User: The target is a DUF2511 domain-containing protein from Pseudomonas: MALTVCRKCKHQVVSNAKTCPNCGIKTPGARWYYLALTLAFLGITIWLLNSSESTNTAEPANTISKSEYGEKWPLTVDQVELACEPPTLITVKANGVTYALNGSARTHAKKYGWEDFEQIWRTDPASEAMGTSWKIPPTGLIAKGMELCKQA

The starting design is an 87-residue minibinder: GSHLFVNFFDDNSTIEVRRLSENKFEVKIYYNKKVKMIIEFSSREAFQEFVDFIDEKQLDSEITFEELLEEIEKRFGKNPNVRIRRA

Predicted starting complex, target first:
Amino acid sequence: MALTVCRKCKHQVVSNAKTCPNCGIKTPGARWYYLALTLAFLGITIWLLNSSESTNTAEPANTISKSEYGEKWPLTVDQVELACEPPTLITVKANGVTYALNGSARTHAKKYGWEDFEQIWRTDPASEAMGTSWKIPPTGLIAKGMELCKQA
Amino acid sequence: GSHLFVNFFDDNSTIEVRRLSENKFEVKIYYNKKVKMIIEFSSREAFQEFVDFIDEKQLDSEITFEELLEEIEKRFGKNPNVRIRRA
């Protein structure tokens, strides 16, 4: 154990002491140039991590957008976060609101405070040409949601 | 008539809709690109009831394709405006 002096009170302490026994500061044996070197190194690593990770683009892994999905996008909103409440409850979140996507989630929606998926479920414009009204199937969203449920 | 292809439940299930006349519709249900059921509707109201039923069932992540066909027969098999055939 090497001995050094407290950076605040100059009392002699063990260099790896967690707390100065004399003045009570944390890490009293740390030299300022070691601290400066560690902060510089940490700053570089944090900068490198932030360069590869944008703070306003650190989205959940299961965000799905209309632009990447294509013409068969089944929702009236442009982007959702897909999630699973195990074992089989699939939800989508848009604009701060969580919707129950599949039948099992809809059965439990009141318990969890989820809104009905129909509120954002898009009617297929092709159905109007046939004098009827049907929804665009959310098959891909349900399939991805079930994959999330299995991974949990 | 018009044709519409709609994928249900998984990538292997497809519904083809054909309008035969103003009040007559034909639905073909495929599994793995093979026709499994053919349904003829003699009224627009019966057809609309069917599409509403299908919209609700496609949210059921636990129903199997064969169970869907059985549910269709149970719901619509007694309707005089609906004629169902298995293929």

Where do they meet?

Expert: The binder's first two strands and first helix gather around a target loop bearing T132, S133, W134 and K135, with M130 just before it. Further along that helix, binder L59 lies against target F117 and W121, and binder E56 forms a salt bridge with target R106. Nothing here is measured in a lab: structures are predicted, and each effect reflects how a model rates the interface.

User: What does L4F in the binder's first strand do?

Expert: Predicted affinity is about the same, so the starting design remains the reference. Leucine rests on target W134, while phenylalanine also reaches A126, S127 and M130. The larger ring appears to fit without adding any advantage.

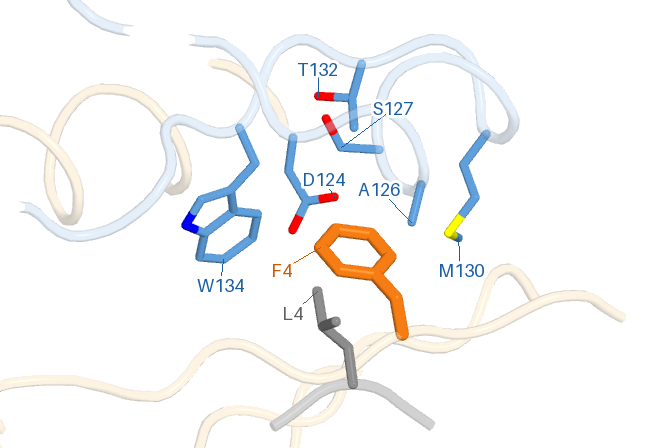
L4F near target A126, S127, M130 and W134, with the old side chain gray, the new one orange and target residues blue. Each close-up shows one of several predicted models, with close polar atoms joined by dashes; the text follows the consensus of the predictions, so the two can differ.

User: What about V6S/I15A/D55N?

Expert: Predicted affinity increases, and this candidate becomes the reference. In the helix, N55 keeps aspartate's hydrogen bond to the target's K135 backbone and adds one to the S133 backbone, plausibly because an amide can donate as well as accept. On the second strand, A15 meets target W134, where isoleucine had no lasting contact. On the first, S6 only grazes target P137, which valine lay against. No single change can take the credit.

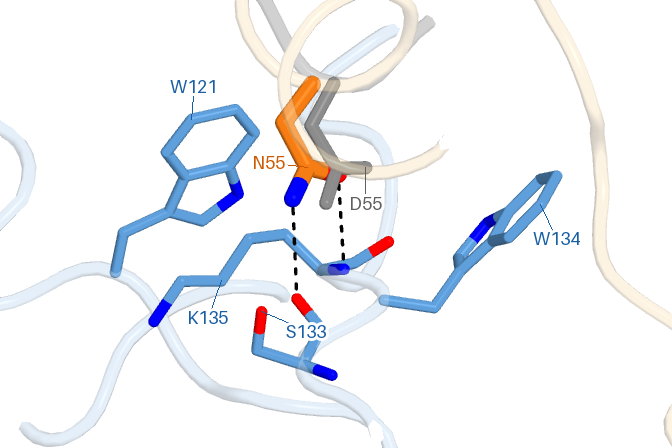
D55N beside target W121, S133, W134 and K135.

User: And S2N/N7D?

Expert: This increases predicted affinity, and both changes carry forward. N7, on the first strand, only brushes target P137, whereas D7 forms a salt bridge with target K72. Loop position 2 goes from no stable contact to a faint one with target M130. The charge pair seems the likelier cause, though it is not tested alone.

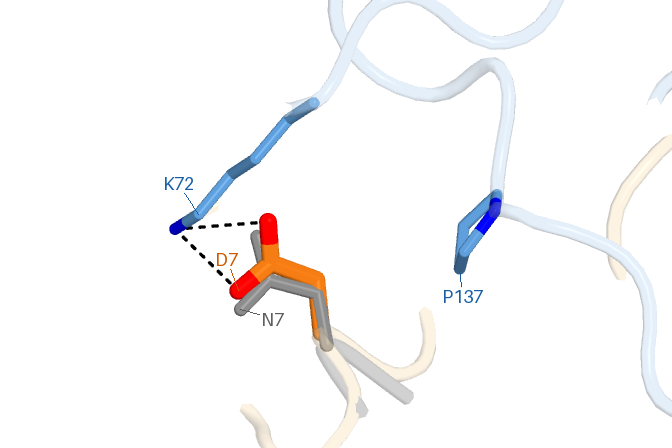
N7D with target K72 and P137.

User: How does V17K/F25R fare?

Expert: Predicted affinity decreases sharply, so the reference stays. Binder V17, on the second strand, sits against target M130 and W134, and F25, on the third, skims M130. Neither replacement holds a contact, the binder shifts, and its L4 leaves target D124, A126 and W134. Long, charged side chains probably suit this nonpolar patch poorly.

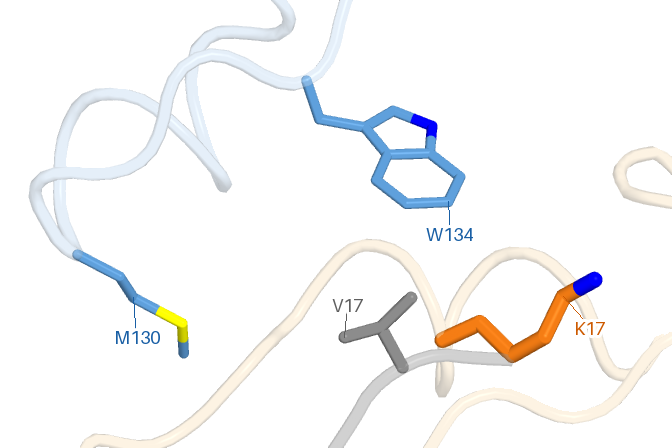
V17K with target M130 and W134.

User: What happens with G1S/Q58G/N81Y?

Expert: There is no real change in predicted affinity, and none of them is kept. Glycine trades the contact of helix residue Q58 with target P137 for glancing ones with P138 and I142. Binder position 1 stays at the fringe, and 81 stays off the target. The glutamine appears dispensable in this combination.

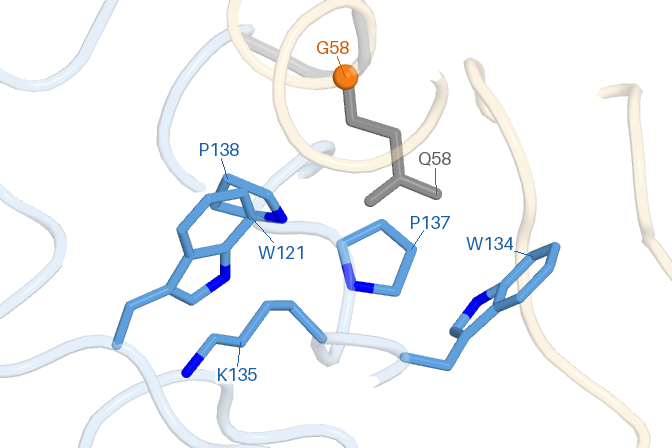
Q58G near target W121, P137 and P138.

User: And F47H/S61A?

Expert: Predicted affinity decreases, and the pair is dropped. In the helix, the more polar histidine still lies against target T132. In the following loop, alanine lacks the hydroxyl that bonds S61 to target N102, and it exchanges contact with M146 for a light touch on I142. Binder L4 also loses target D124, A126 and W134. Either change could be responsible.

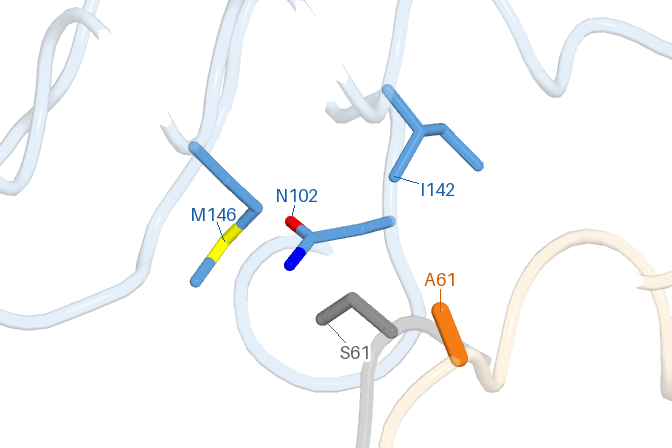
S61A with target N102, I142 and M146.

User: What does A15G/V51I do?

Expert: It causes a large decrease in predicted affinity, so the reference holds. Glycine removes the methyl group that meets target W134, and its flexibility may weaken the strand. In the helix, the bulkier I51 keeps target W134 but contacts T132 instead of S133. The fit around this tryptophan may be sensitive to size, although the two effects cannot be separated.

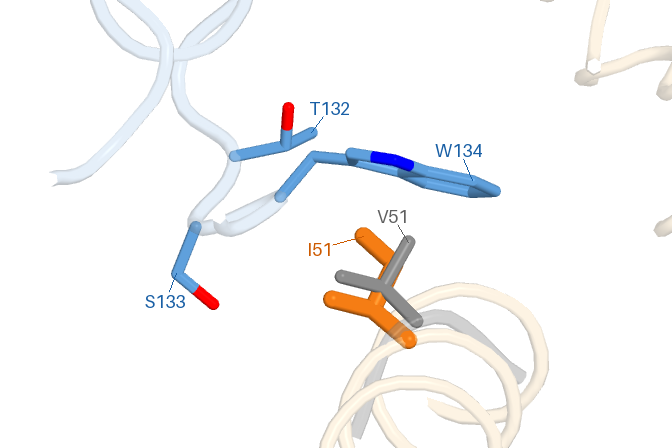
V51I beside target T132, S133 and W134.

User: What about K34R?

Expert: Predicted affinity holds steady, and lysine stays. Both side chains are positively charged, and neither engages the target from this spot on the fourth strand.

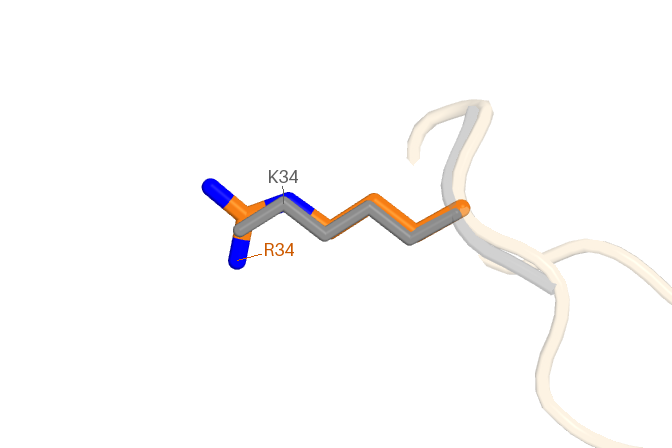
K34R, with no target residue near enough to draw.

User: And R44L/L59V?

Expert: The candidate is level with the reference in predicted affinity and is not adopted. In the helix, L44 gives up arginine's hydrogen bond to the target's M130 backbone. The shorter V59 loses target R106, F117 and P138, keeps W121 and picks up I142. Its backbone still bonds to that of target G103, which may explain the tolerance. Binder L4 again loses target D124, A126 and W134, now with no net cost, as H3 moves onto the first two.

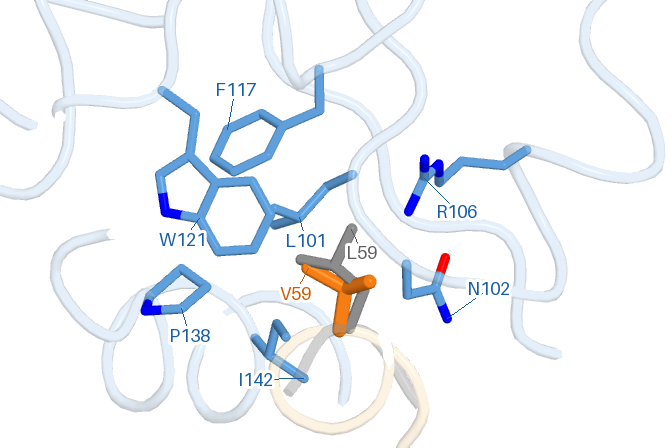
L59V among target R106, F117, W121, P138 and I142.

User: How does N55G compare?

Expert: Predicted affinity is essentially unchanged, and N55 remains. Glycine loses the hydrogen bonds to the target's S133 and K135 backbone and only grazes W121. Those bonds therefore seem unnecessary, though new contacts, from binder F25 to target T132 and binder R44 to target G131, might compensate.

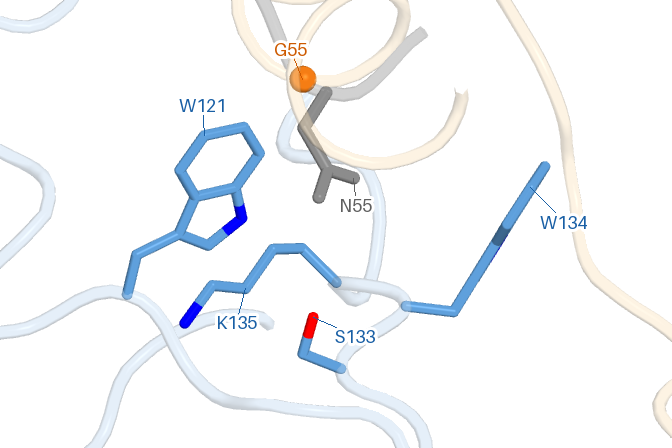
N55G with target W121, S133 and K135.

User: What about R19K/F47K/E62R?

Expert: A steep decrease in predicted affinity rules it out. On the second strand, K19 loses arginine's hydrogen bond and close contact with target M130. K47 scarcely reaches target T132, where phenylalanine rested, and loop position 62 loses a faint contact with target T88. Both candidates that make position 47 polar fare worse, suggesting a preference for a nonpolar ring, but neither isolates it.

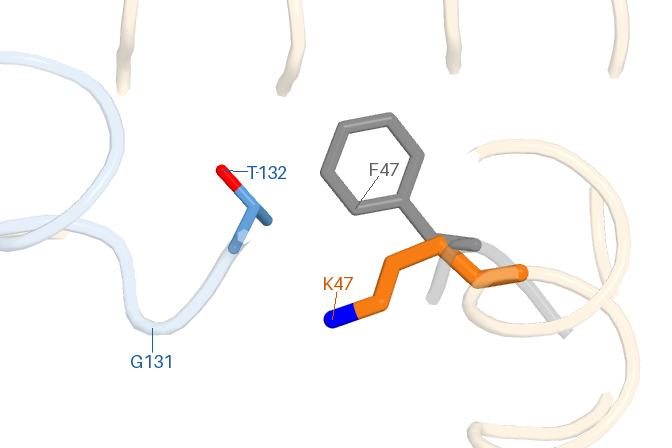
F47K near target G131 and T132.

User: And H3W/N55D?

Expert: Predicted affinity decreases greatly, and neither change is kept. W3, on the first strand, loses histidine's slight contacts with target A126 and M130. D55 keeps the bond to the target's K135 backbone but not to S133, and binder L4 and S6 lose their contact and hydrogen bond, respectively, with target W134. Since glycine is tolerated at 55, a negative charge near backbone carbonyls is a likelier problem than the missing bond. The bulky W3 could also be to blame.

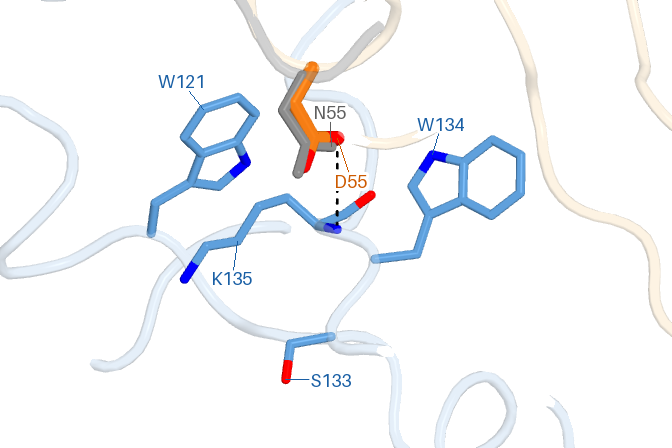
N55D beside target W121, S133, W134 and K135.

User: What does F8L do?

Expert: Predicted affinity increases, making this the new reference. In its loop, F8 leans on target W134, while L8 instead makes a backbone hydrogen bond to target T139. Binder F25, R44 and Q58 gain contacts with target T132, G131 and W121, respectively, although binder S61 loses its bond to target N102 and D7 sits less closely against target K72. The smaller side chain may let the interface settle differently.

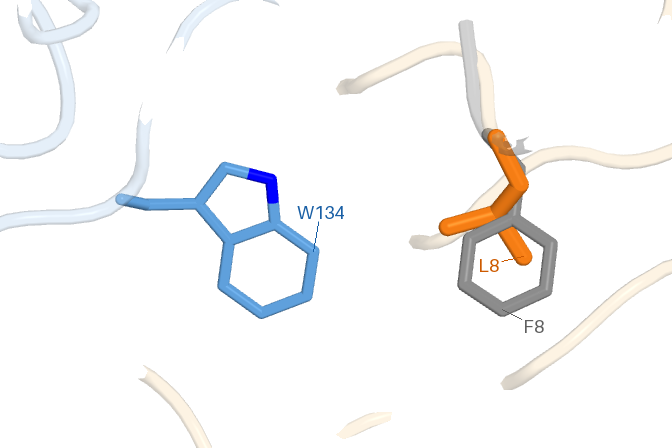
F8L with target W134.

User: How about D10E/K57N?

Expert: Predicted affinity hardly moves, so the reference stands. Loop residue D10 skims target T139, while E10 has no stable contact, and helix position 57 has none either way. Binder L8 loses its bond to target T139, so that bond alone probably does not explain the benefit of F8L.

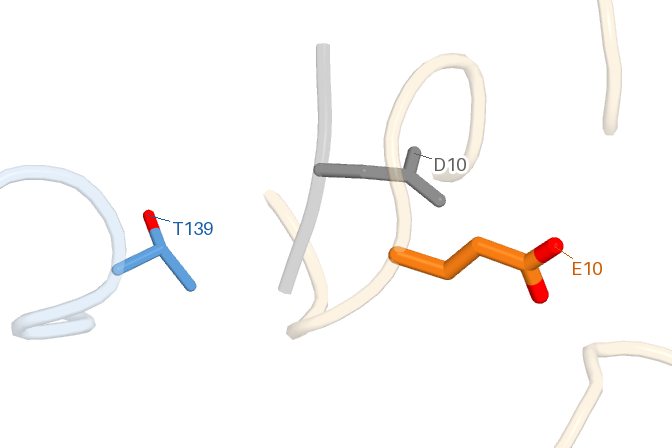
D10E near target T139.

User: What does L4F do on this reference?

Expert: Again predicted affinity is similar, and leucine stays. Phenylalanine keeps target A126, M130 and W134 and swaps D124 for S127, while binder V17 loses target M130. The extra bulk seems merely to redistribute contacts.

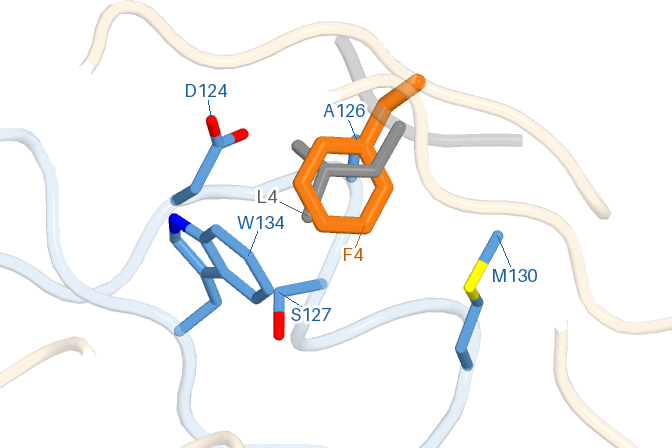
L4F among target D124, A126, S127, M130 and W134.

User: And D10E alone?

Expert: It leaves predicted affinity about where it was and is not kept. The longer acid again loses the light contact with target T139, along with binder L8's bond to it. Neither looks essential.

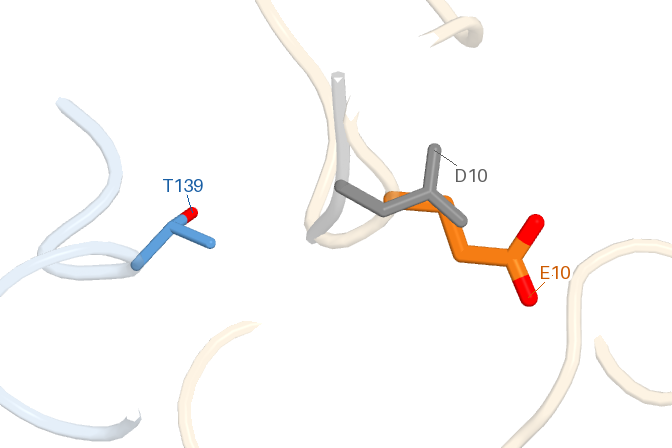
D10E with target T139.

User: What about L4M/R19L/F50L?

Expert: No clear difference in predicted affinity emerges, so the reference is retained. Flexible M4 keeps leucine's contacts and adds target S127. L19 lies against target M130 as arginine does, suggesting that charge is not required there. In the helix, L50 loses phenylalanine's contact with target W134, but binder F47 gains one, perhaps making up for it.

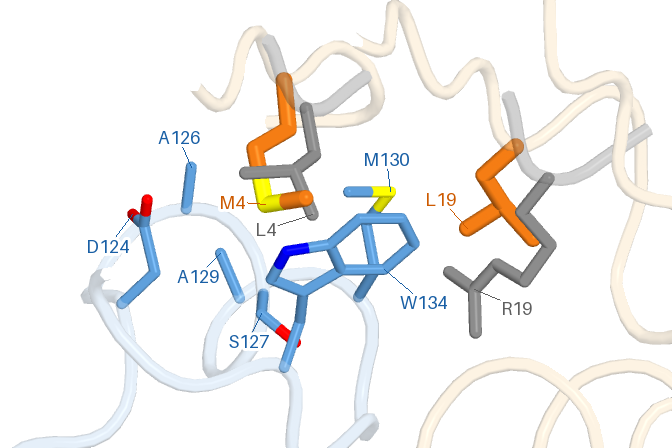
L4M/R19L near target D124, A126, S127, M130 and W134.

User: Which design is best overall?

Expert: The one carrying S2N/V6S/N7D/F8L/I15A/D55N has a confidently modelled interface and far higher predicted affinity than the start: GNHLFSDLFDDNSTAEVRRLSENKFEVKIYYNKKVKMIIEFSSREAFQEFVDFINEKQLDSEITFEELLEEIEKRFGKNPNVRIRRA

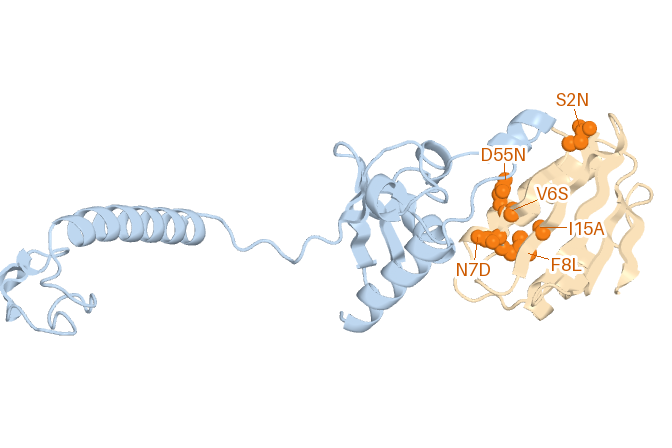
The final complex, with the target pale blue, the binder pale orange and side chains that differ from the start as orange spheres.

User: What does this target want from a binder?

Expert: The predictions favor a mostly nonpolar cradle for target W134, formed by binder L4, A15, V17, F50, V51 and I54, with a hydrogen bond from S6. Binder L4, V17 and R19 cover target M130, while the rings of F25 and F47 meet target T132. Position 4 accepts other large nonpolar side chains, and position 8 prefers leucine to phenylalanine.

Around that core, the favored design pairs acidic D7 and E56 with target K72 and R106. It keeps position 55 neutral and sets nonpolar L59 against target W121, with a backbone bond to target G103.

The predictions argue against positive charge at binder positions 17 and 25, polar side chains at 47, aspartate at 55, and glycine at 15 together with isoleucine at 51. Each warning comes from combined changes, so the blame for any one position remains an inference.